The target is a BURP domain-containing protein from Hyphomicrobiales.

Target sequence: MPGVKVFVDTNVLLYIHDRKNPDKRERARAWLEILALQDRAQINLQVLNELTYVFLRKKWFDSPTIAFAIVDQFAAFGDRPLDQADVECARTLHMKTAYSWWDCLLLASAIELKCRYFLSEDLHDGHAIEGLTIVNPFLHRAGDILPL

Starting minibinder: VSILYLARRFRRFADGPESERELKEAFAELEDEYDELSDKDKRAFEIAKFLAEIRFARRRRRR

The predicted pose of the binder on its target:
């Protein structure tokens, strides 16, 4: 039986190399390392596309080839595309919350992927939606949230 | 060894002991030159190294 899955928001992944925020960088790295080694880290195709967009638009690298290669490494954590059921779920979430459309799509996907937790700095820490609980990784340590 | 070379090796080589050894050697060579890398190449190196070490650790746990 697979263990508890944790969906990781795009912004959390961007912190793992944020030189201007070393404390958040170390916290995000610690979370992702634990989640990945325990086979709990989950993302989807939208997260991969958001990473790609940021890398290209903000010119994080000298070549798109470098950007795409790095995005391909993140794909090890998942690449499920959204479907119409995800969109319908996201519409319901958008009507019930103040969250953006793009965040509602990620939440819908996390629910469909059977995730227990959703790591986000921006969404409301502790908010529980259909078995999914939002966790701010900068307010909690993985050892305090995850089962042994 | 360059960051572009490293990036292409990641894309072309999947899991395997030969791929892991080759990538570790490339990382070691670039790490010796780290202070001479541009800010963008330092960023690429750090992300690639972090993800590669996770990938290597997961592979060992499965075997």
């Amino acid at each position: 039986m697979p263990g508890v899955k944790v969906f990781v928001d795009t912004n959390v992944l961007l912190y793992i190399h944020d030189r201007k925020n070393p404390d958040k960088r170390e916290r995000a790295r610690a979370w992702l390392e634990i989640l990945a080694l325990q086979d709990r880290a989950q993302i989807n195709l939208q997260v991969l596309n958001e990473l790609t967009y940021v890398f290209l638009r903000k010119k994080w690298f000298d070549s798109p080839t470098i950007a795409f290669a790095i995005v391909d490494q993140f794909a090890a954590f998942g690449d499920r595309p959204l479907d119409q059921a995800d969109v319908e779920c996201a519409r319901t979430l958008h009507m019930k919350t103040a969250y953006s459309w793009w965040d509602c799509l990620l939440l819908a996907s996390a629910i469909e992927l059977k995730c227990r937790y959703f790591l986000s700095e921006d969404l409301h820490d502790g908010h529980a939606i259909e078995g999914l609980t939002i966790v701010n990784p900068f307010l909690h340590r993985a050892g305090d949230i995850l089962p042994l | 060894v360059s960051i572009l070379y490293l990036a292409r090796r990641f894309r072309r080589f999947a899991d395997g002991p030969e791929s892991e050894r080759e990538l570790k050697e490339a990382f070691a060579e670039l790490e010796d030159e780290y202070d001479e890398l541009s800010d963008k190449d330092k960023r690429a190196f750090e992300i690639a190294k972090f993800l590669a070490e996770i990938r290597f650790a997961r592979r060992r746990r499965r075997r």

Every structure and every effect on binding described here comes from computation, not from experiment.

## Mutant 1: A7I, R61A

With A7I and R61A, predicted binding is stronger. In the binder's first helix, A7 touches the target's I66, whereas the larger isoleucine lies against A69 and I70, a plausible gain in hydrophobic packing. In the third helix, R61A gives up packing and a backbone hydrogen bond with the target's L37. Either change could be responsible, and the mutant becomes the template for further changes.

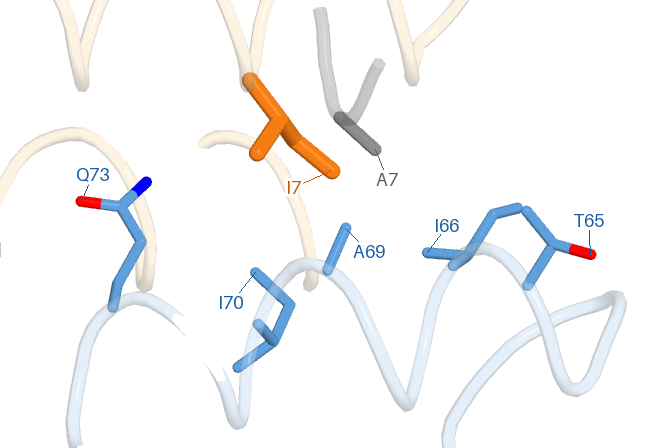
A7I beside the target's I66, A69 and I70, with the old side chain in gray, the new one in orange and target residues in blue. Throughout, dashed lines are the polar contacts of just the one model drawn; a bond that most other predictions lack is treated as absent in the text.

## Mutant 2: L4D, A44R, R55P

L4D, A44R and R55P make predicted binding much weaker. No reliable bound structure emerges, so only the old contacts offer clues. Charges replace L4, which rests on the target's T65 and I66, and A44, which rests on its F61. Proline removes R55's hydrogen bond to the target's Q73 and may distort the third helix.

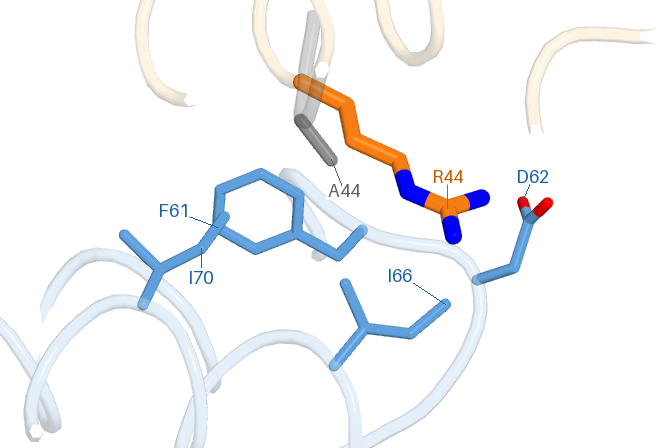
A44R near the target's F61, D62, I66 and I70.

## Mutant 3: K40S, A44I, L51F, A57L

Combining K40S, A44I, L51F and A57L gives far weaker predicted binding. I44 extends to the target's I66 and I70, and F51 to its F77, but S40 loses the backbone hydrogen bond to its K59, and L57 hardly meets its L37. The binder's I3, L4 and I7 also lose contacts, suggesting that the added bulk pushes the first helix away.

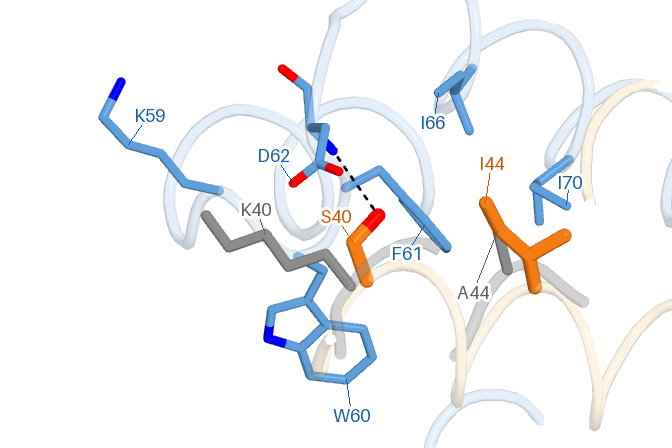
K40S and A44I with the target's K59, W60, F61, D62, I66 and I70.

## Mutant 4: I3V, R43E

Predicted binding is weaker with I3V and R43E. Valine keeps the contact with the target's I66. The binder's R43 lies against the target's W60 and F61 and hydrogen-bonds to the W60 backbone; glutamate trades these for a salt bridge with R19. That trade may not pay here, though the smaller valine could also contribute.

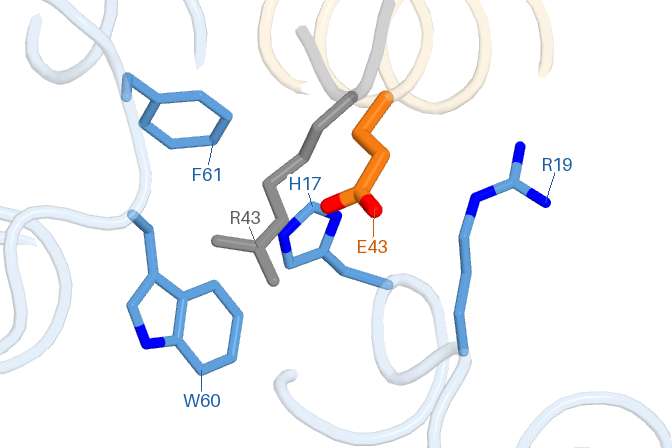
R43E among the target's H17, R19, W60 and F61.

## Mutant 5: R11K, I54L, R58Q

R11K, I54L and R58Q together yield stronger predicted binding. Lysine preserves the contact with the target's Q73. Leucine keeps isoleucine's partners on the target, E33, A36 and F77, and also reaches L32, perhaps because it branches farther from the backbone. Q58 retains the hydrogen bond to the target's A76 backbone, while its own backbone bonds to that of A36. All three changes enter the template.

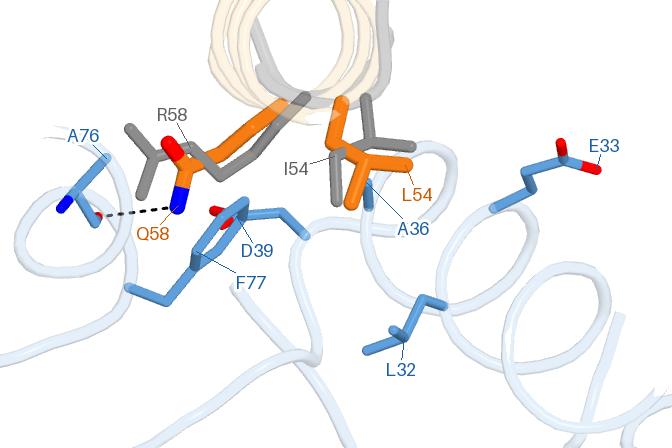
R58Q and I54L with the target's L32, E33, A36, D39, A76 and F77.

## Mutant 6: K11E, I47Y

The pair K11E and I47Y leaves predicted binding weaker. E11 still touches the target's Q73. Tyrosine keeps I47's partners on the target, H17, W60, F61 and I70, and adds I16, F55 and F74. The contacts alone do not explain the decline. The large polar ring may fit this mostly hydrophobic pocket poorly, or E11 may be uncomfortable near the target's acidic D72.

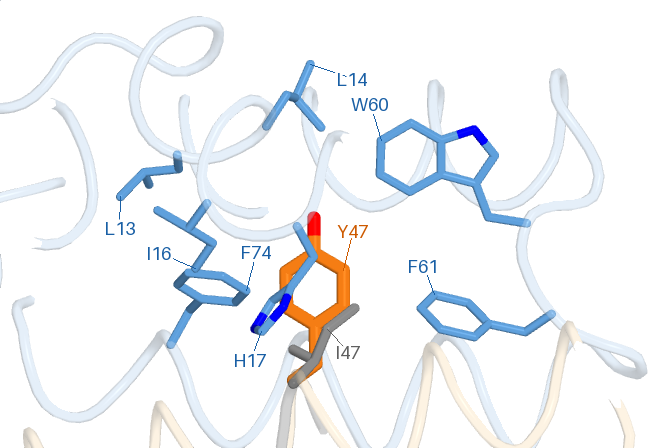
I47Y among the target's I16, H17, W60, F61 and F74.

## Mutant 7: K40Y, D41Y, E46M, L54I

With K40Y, D41Y, E46M and L54I, predicted binding is much weaker. The complex is too uncertain to read new contacts from. D41Y removes a negative charge near the target's D62, but the mutant also replaces K40, which bonds to its K59 backbone, and E46, which rests on its H17. Position 54 returns to the isoleucine that previously fell short of the target's L32.

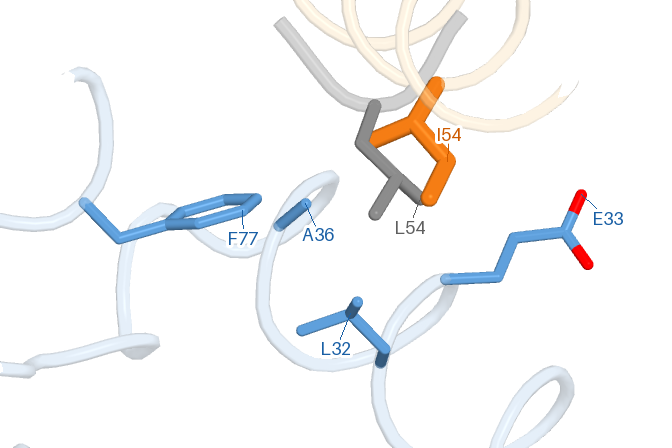
L54I beside the target's L32, E33, A36 and F77.

## Mutant 8: L54P, R55N

L54P and R55N result in far weaker predicted binding. Proline loses the target's L32, E33 and F77, touching only A36 and L37, and the nearby binder residues A57 and Q58 lose contacts too. Position 55 only grazes the target before and after. Proline is the likelier cause, since it lacks the backbone NH that a helix needs for hydrogen bonding.

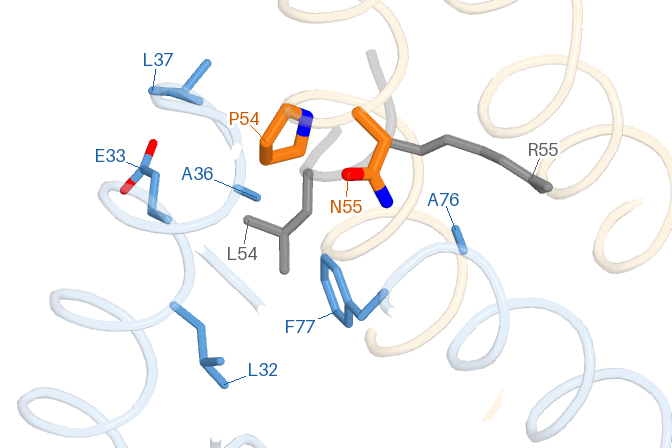
L54P and R55N near the target's L32, E33, A36, L37, A76 and F77.

## Mutant 9: L54V, R62L

Predicted binding is much weaker for L54V with R62L. The shorter valine no longer reaches the target's L32. Near the binder's C-terminus, L62 still touches the target's D39 but cannot form arginine's salt bridge with it. The binder's Q58 also shifts its hydrogen bond from the target's A76 to D39. Lost packing and lost charge pairing may both matter.

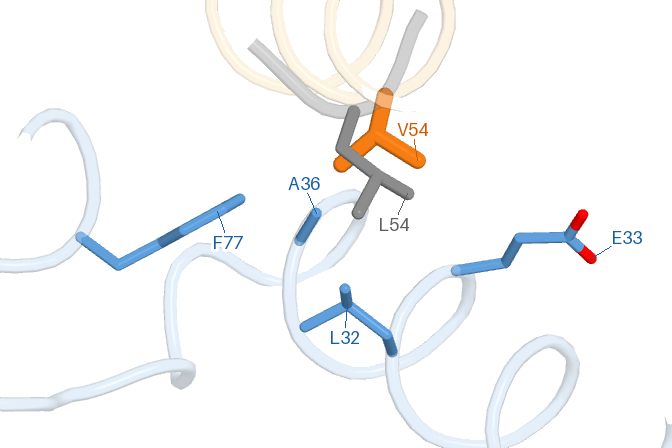
L54V with the target's L32, E33, A36 and F77.

## Mutant 10: K11M, S38R, I47V, L54T

The changes K11M, S38R, I47V and L54T leave predicted binding far weaker. M11 adds contact with the target's D72, and R38, in a binder loop, forms a salt bridge with its D62. Meanwhile, V47 loses the target's W60 and F61, and T54 loses its L32 and E33. Gains at the edge apparently cannot make up for shrinking two central hydrophobic side chains.

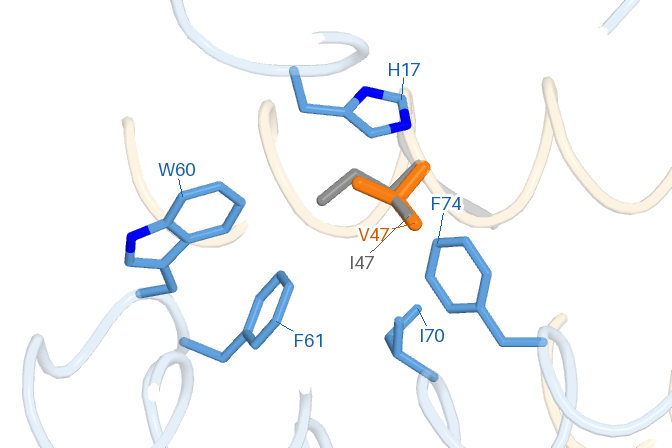
I47V among the target's H17, W60, F61, I70 and F74.

## Mutant 11: R43K, I47L, A48S, A57R

R43K, I47L, A48S and A57R leave predicted binding about the same. K43 loses the hydrogen bond to the target's W60, while S48 adds one to its Q73. L47 exchanges the target's W60 and F61 for I16, and R57 keeps its A36 but not L37. Gains and losses may cancel, and the template stays as it is.

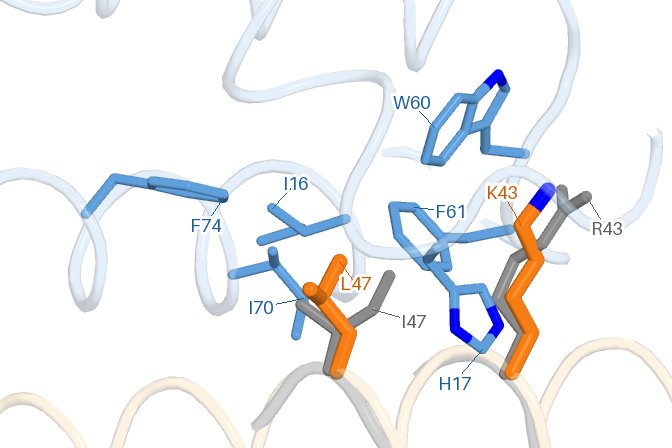
I47L and R43K with the target's I16, H17, W60, F61, I70 and F74.

## Mutant 12: I7N, A44W, A48H, R55L

For I7N, A44W, A48H and R55L, predicted binding is much weaker. The polar N7 gives up packing against the target's A69 and I70. W44 spreads across the target's F61, I66 and I70, while H48 touches I70 but loses the backbone hydrogen bond to Q73. L55 remains peripheral. As in mutant 3, enlarging position 44 coincides with lost first-helix contacts, which suggests crowding.

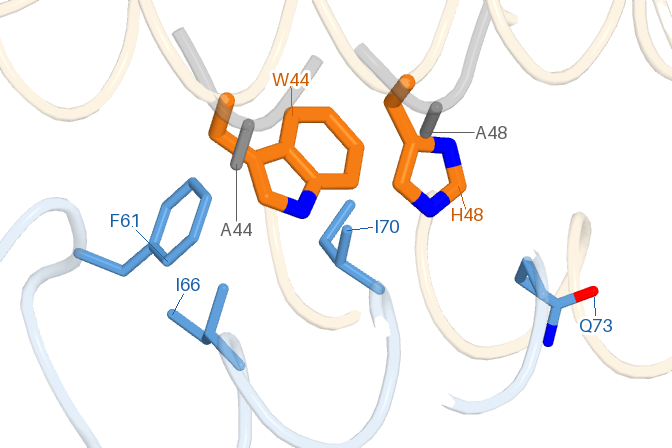
A44W and A48H beside the target's F61, I66, I70 and Q73.

## Mutant 13: R43E, I47L, A52G

Together, R43E, I47L and A52G give weaker predicted binding. E43 again leaves the target's W60 and F61 to pair with R19, and L47 holds H17, F61 and I70 but not W60. Position 52 scarcely meets the target either way, yet the binder's I7 loses its grip on the target's A69 and I70. Glycine at 52 might loosen the helical bundle.

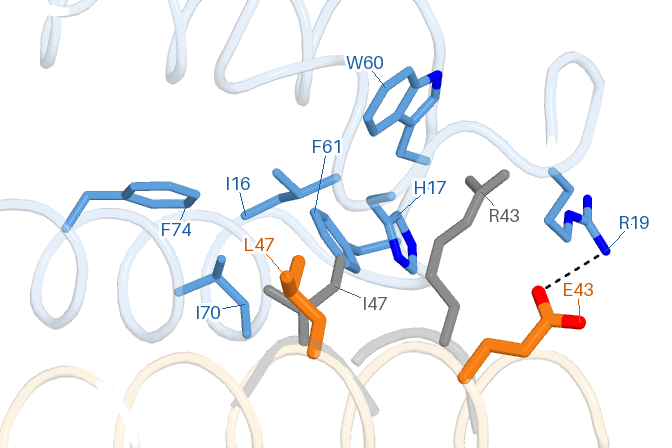
I47L and R43E among the target's H17, R19, W60, F61 and I70.

## Mutant 14: I3F, F10Q, L51F

Predicted binding becomes far weaker with I3F, F10Q and L51F. F3 loses the target's I66, and position 10 only brushes its Q73 before and after. F51 adds the target's F77 to Q73 and F74, but the binder's L54 loses F77. The ring may be displacing a useful neighbor, although the first-helix changes could be just as costly.

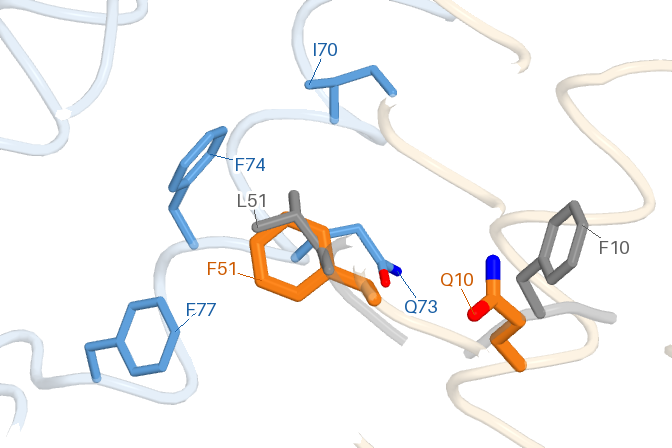
L51F and F10Q near the target's I70, Q73, F74 and F77.

## Mutant 15: L4R, K40Q, R55L

With L4R, K40Q and R55L, predicted binding is essentially unchanged. R4 loses leucine's contacts with the target's T65 and I66. Glutamine at 40 hydrogen-bonds to the backbone of both K59 and F61 in a target loop, which may compensate. Position 55 stays at the margin of the interface. None of these changes is kept.

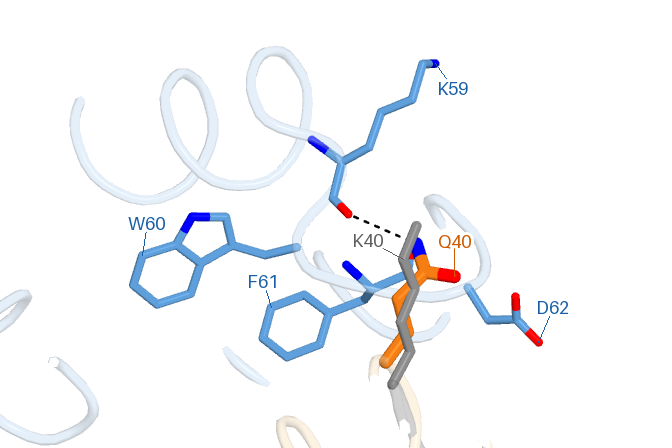
K40Q against the target's K59, W60, F61 and D62.

## Mutant 16: F50W, L51E

F50W and L51E produce much weaker predicted binding. Tryptophan gains the target's H17 and loses its L32, keeping I16, R29 and E33. E51 touches the target's Q73 and F74 just as leucine does, but now places a charge against an aromatic ring. The cost of stripping water from that charge is a likely explanation, though tryptophan's bulk may add to it.

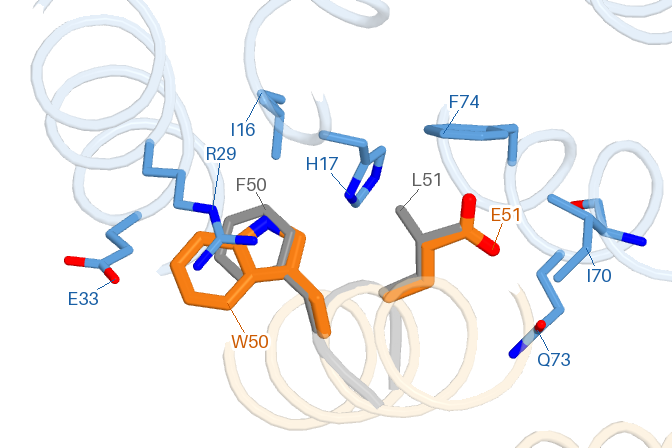
F50W and L51E with the target's I16, H17, R29, E33, Q73 and F74.

## Mutant 17: R9A, R43E, I47L, A48G

R9A, R43E, I47L and A48G make predicted binding stronger, and all four join the template. E43 pairs with the target's R19, and L47 sits against its H17, F61 and I70, as in mutant 13. The different outcome therefore points to adding R9A and A48G, or to leaving out A52G.

The contacts say little about why. Position 9 has no lasting contact with the target, and G48 keeps alanine's backbone hydrogen bond to the target's Q73. Glycine here may let the helix settle closer, and unlike in mutant 13, the binder's I7 keeps its packing.

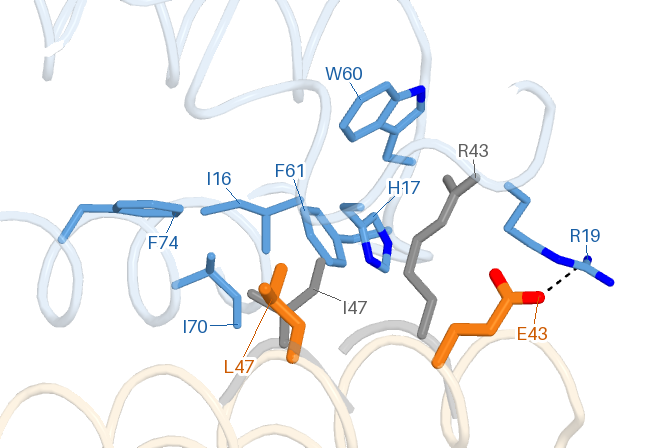
I47L and R43E beside the target's H17, R19, W60, F61 and I70.

## Mutant 18: D15S, P17A, K24R, Q58I

With D15S, P17A, K24R and Q58I, predicted binding is far weaker. The first three lie away from the interface. I58 touches the target's A36 and F77 but lacks glutamine's hydrogen bonds to the A36 and A76 backbone, a plausible cause. The binder's I7 also loses its packing, so the distant changes may be affecting the fold.

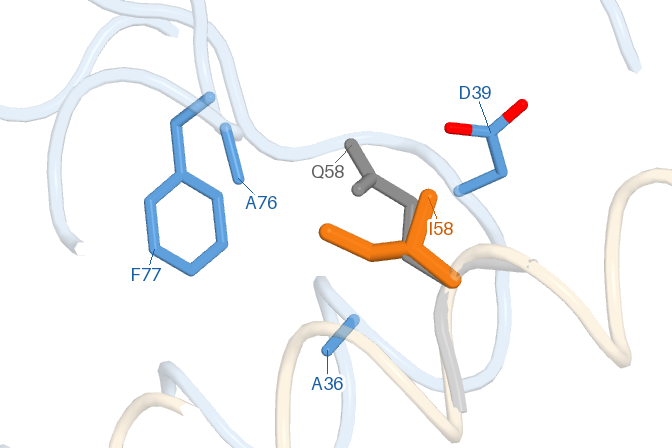
Q58I with the target's A36, D39, A76 and F77.

## What the target wants

The best design is mutant 17, which carries A7I, R9A, R11K, R43E, I47L, A48G, I54L, R58Q and R61A. Its modelled interface is confident, and its predicted binding is much stronger than the starting design's.

Final sequence: VSILYLIRAFKRFADGPESERELKEAFAELEDEYDELSDKDKEAFELGKFLAELRFAQRRARR

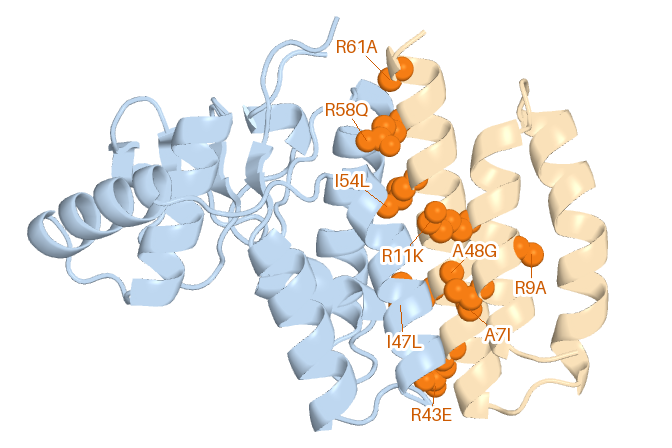
The whole final complex, with the target pale blue, the binder pale orange and the side chains that differ from the start as orange spheres.

Because every mutant combines changes, preferences at single positions are inferences. The predictions favor a hydrophobic stripe along the binder's third helix: leucine or isoleucine at 47 against the target's H17, F61 and I70, phenylalanine at 50 against I16, leucine at 51 against F74, and leucine at 54 between L32 and F77. In the first helix, they favor isoleucine at 7 on the target's A69 and I70, supported by an aliphatic residue at 3 on I66. Binder positions 44 and 48 appear to suit small side chains.

Around this core, the predictions favor polar anchors: lysine or glutamine at 40 for the target's K59 backbone, glutamine at 58 for its A76 backbone, and arginine at 62 for D39. Glutamate at 43 pairs with the target's R19, but accompanies stronger predicted binding in only one combination.

The predictions argue against proline in the third helix, large residues at 44, a ring or a charge at 51, and short or beta-branched side chains at 54. At this target they favor side chains that fit without displacing their neighbors over those that simply touch more.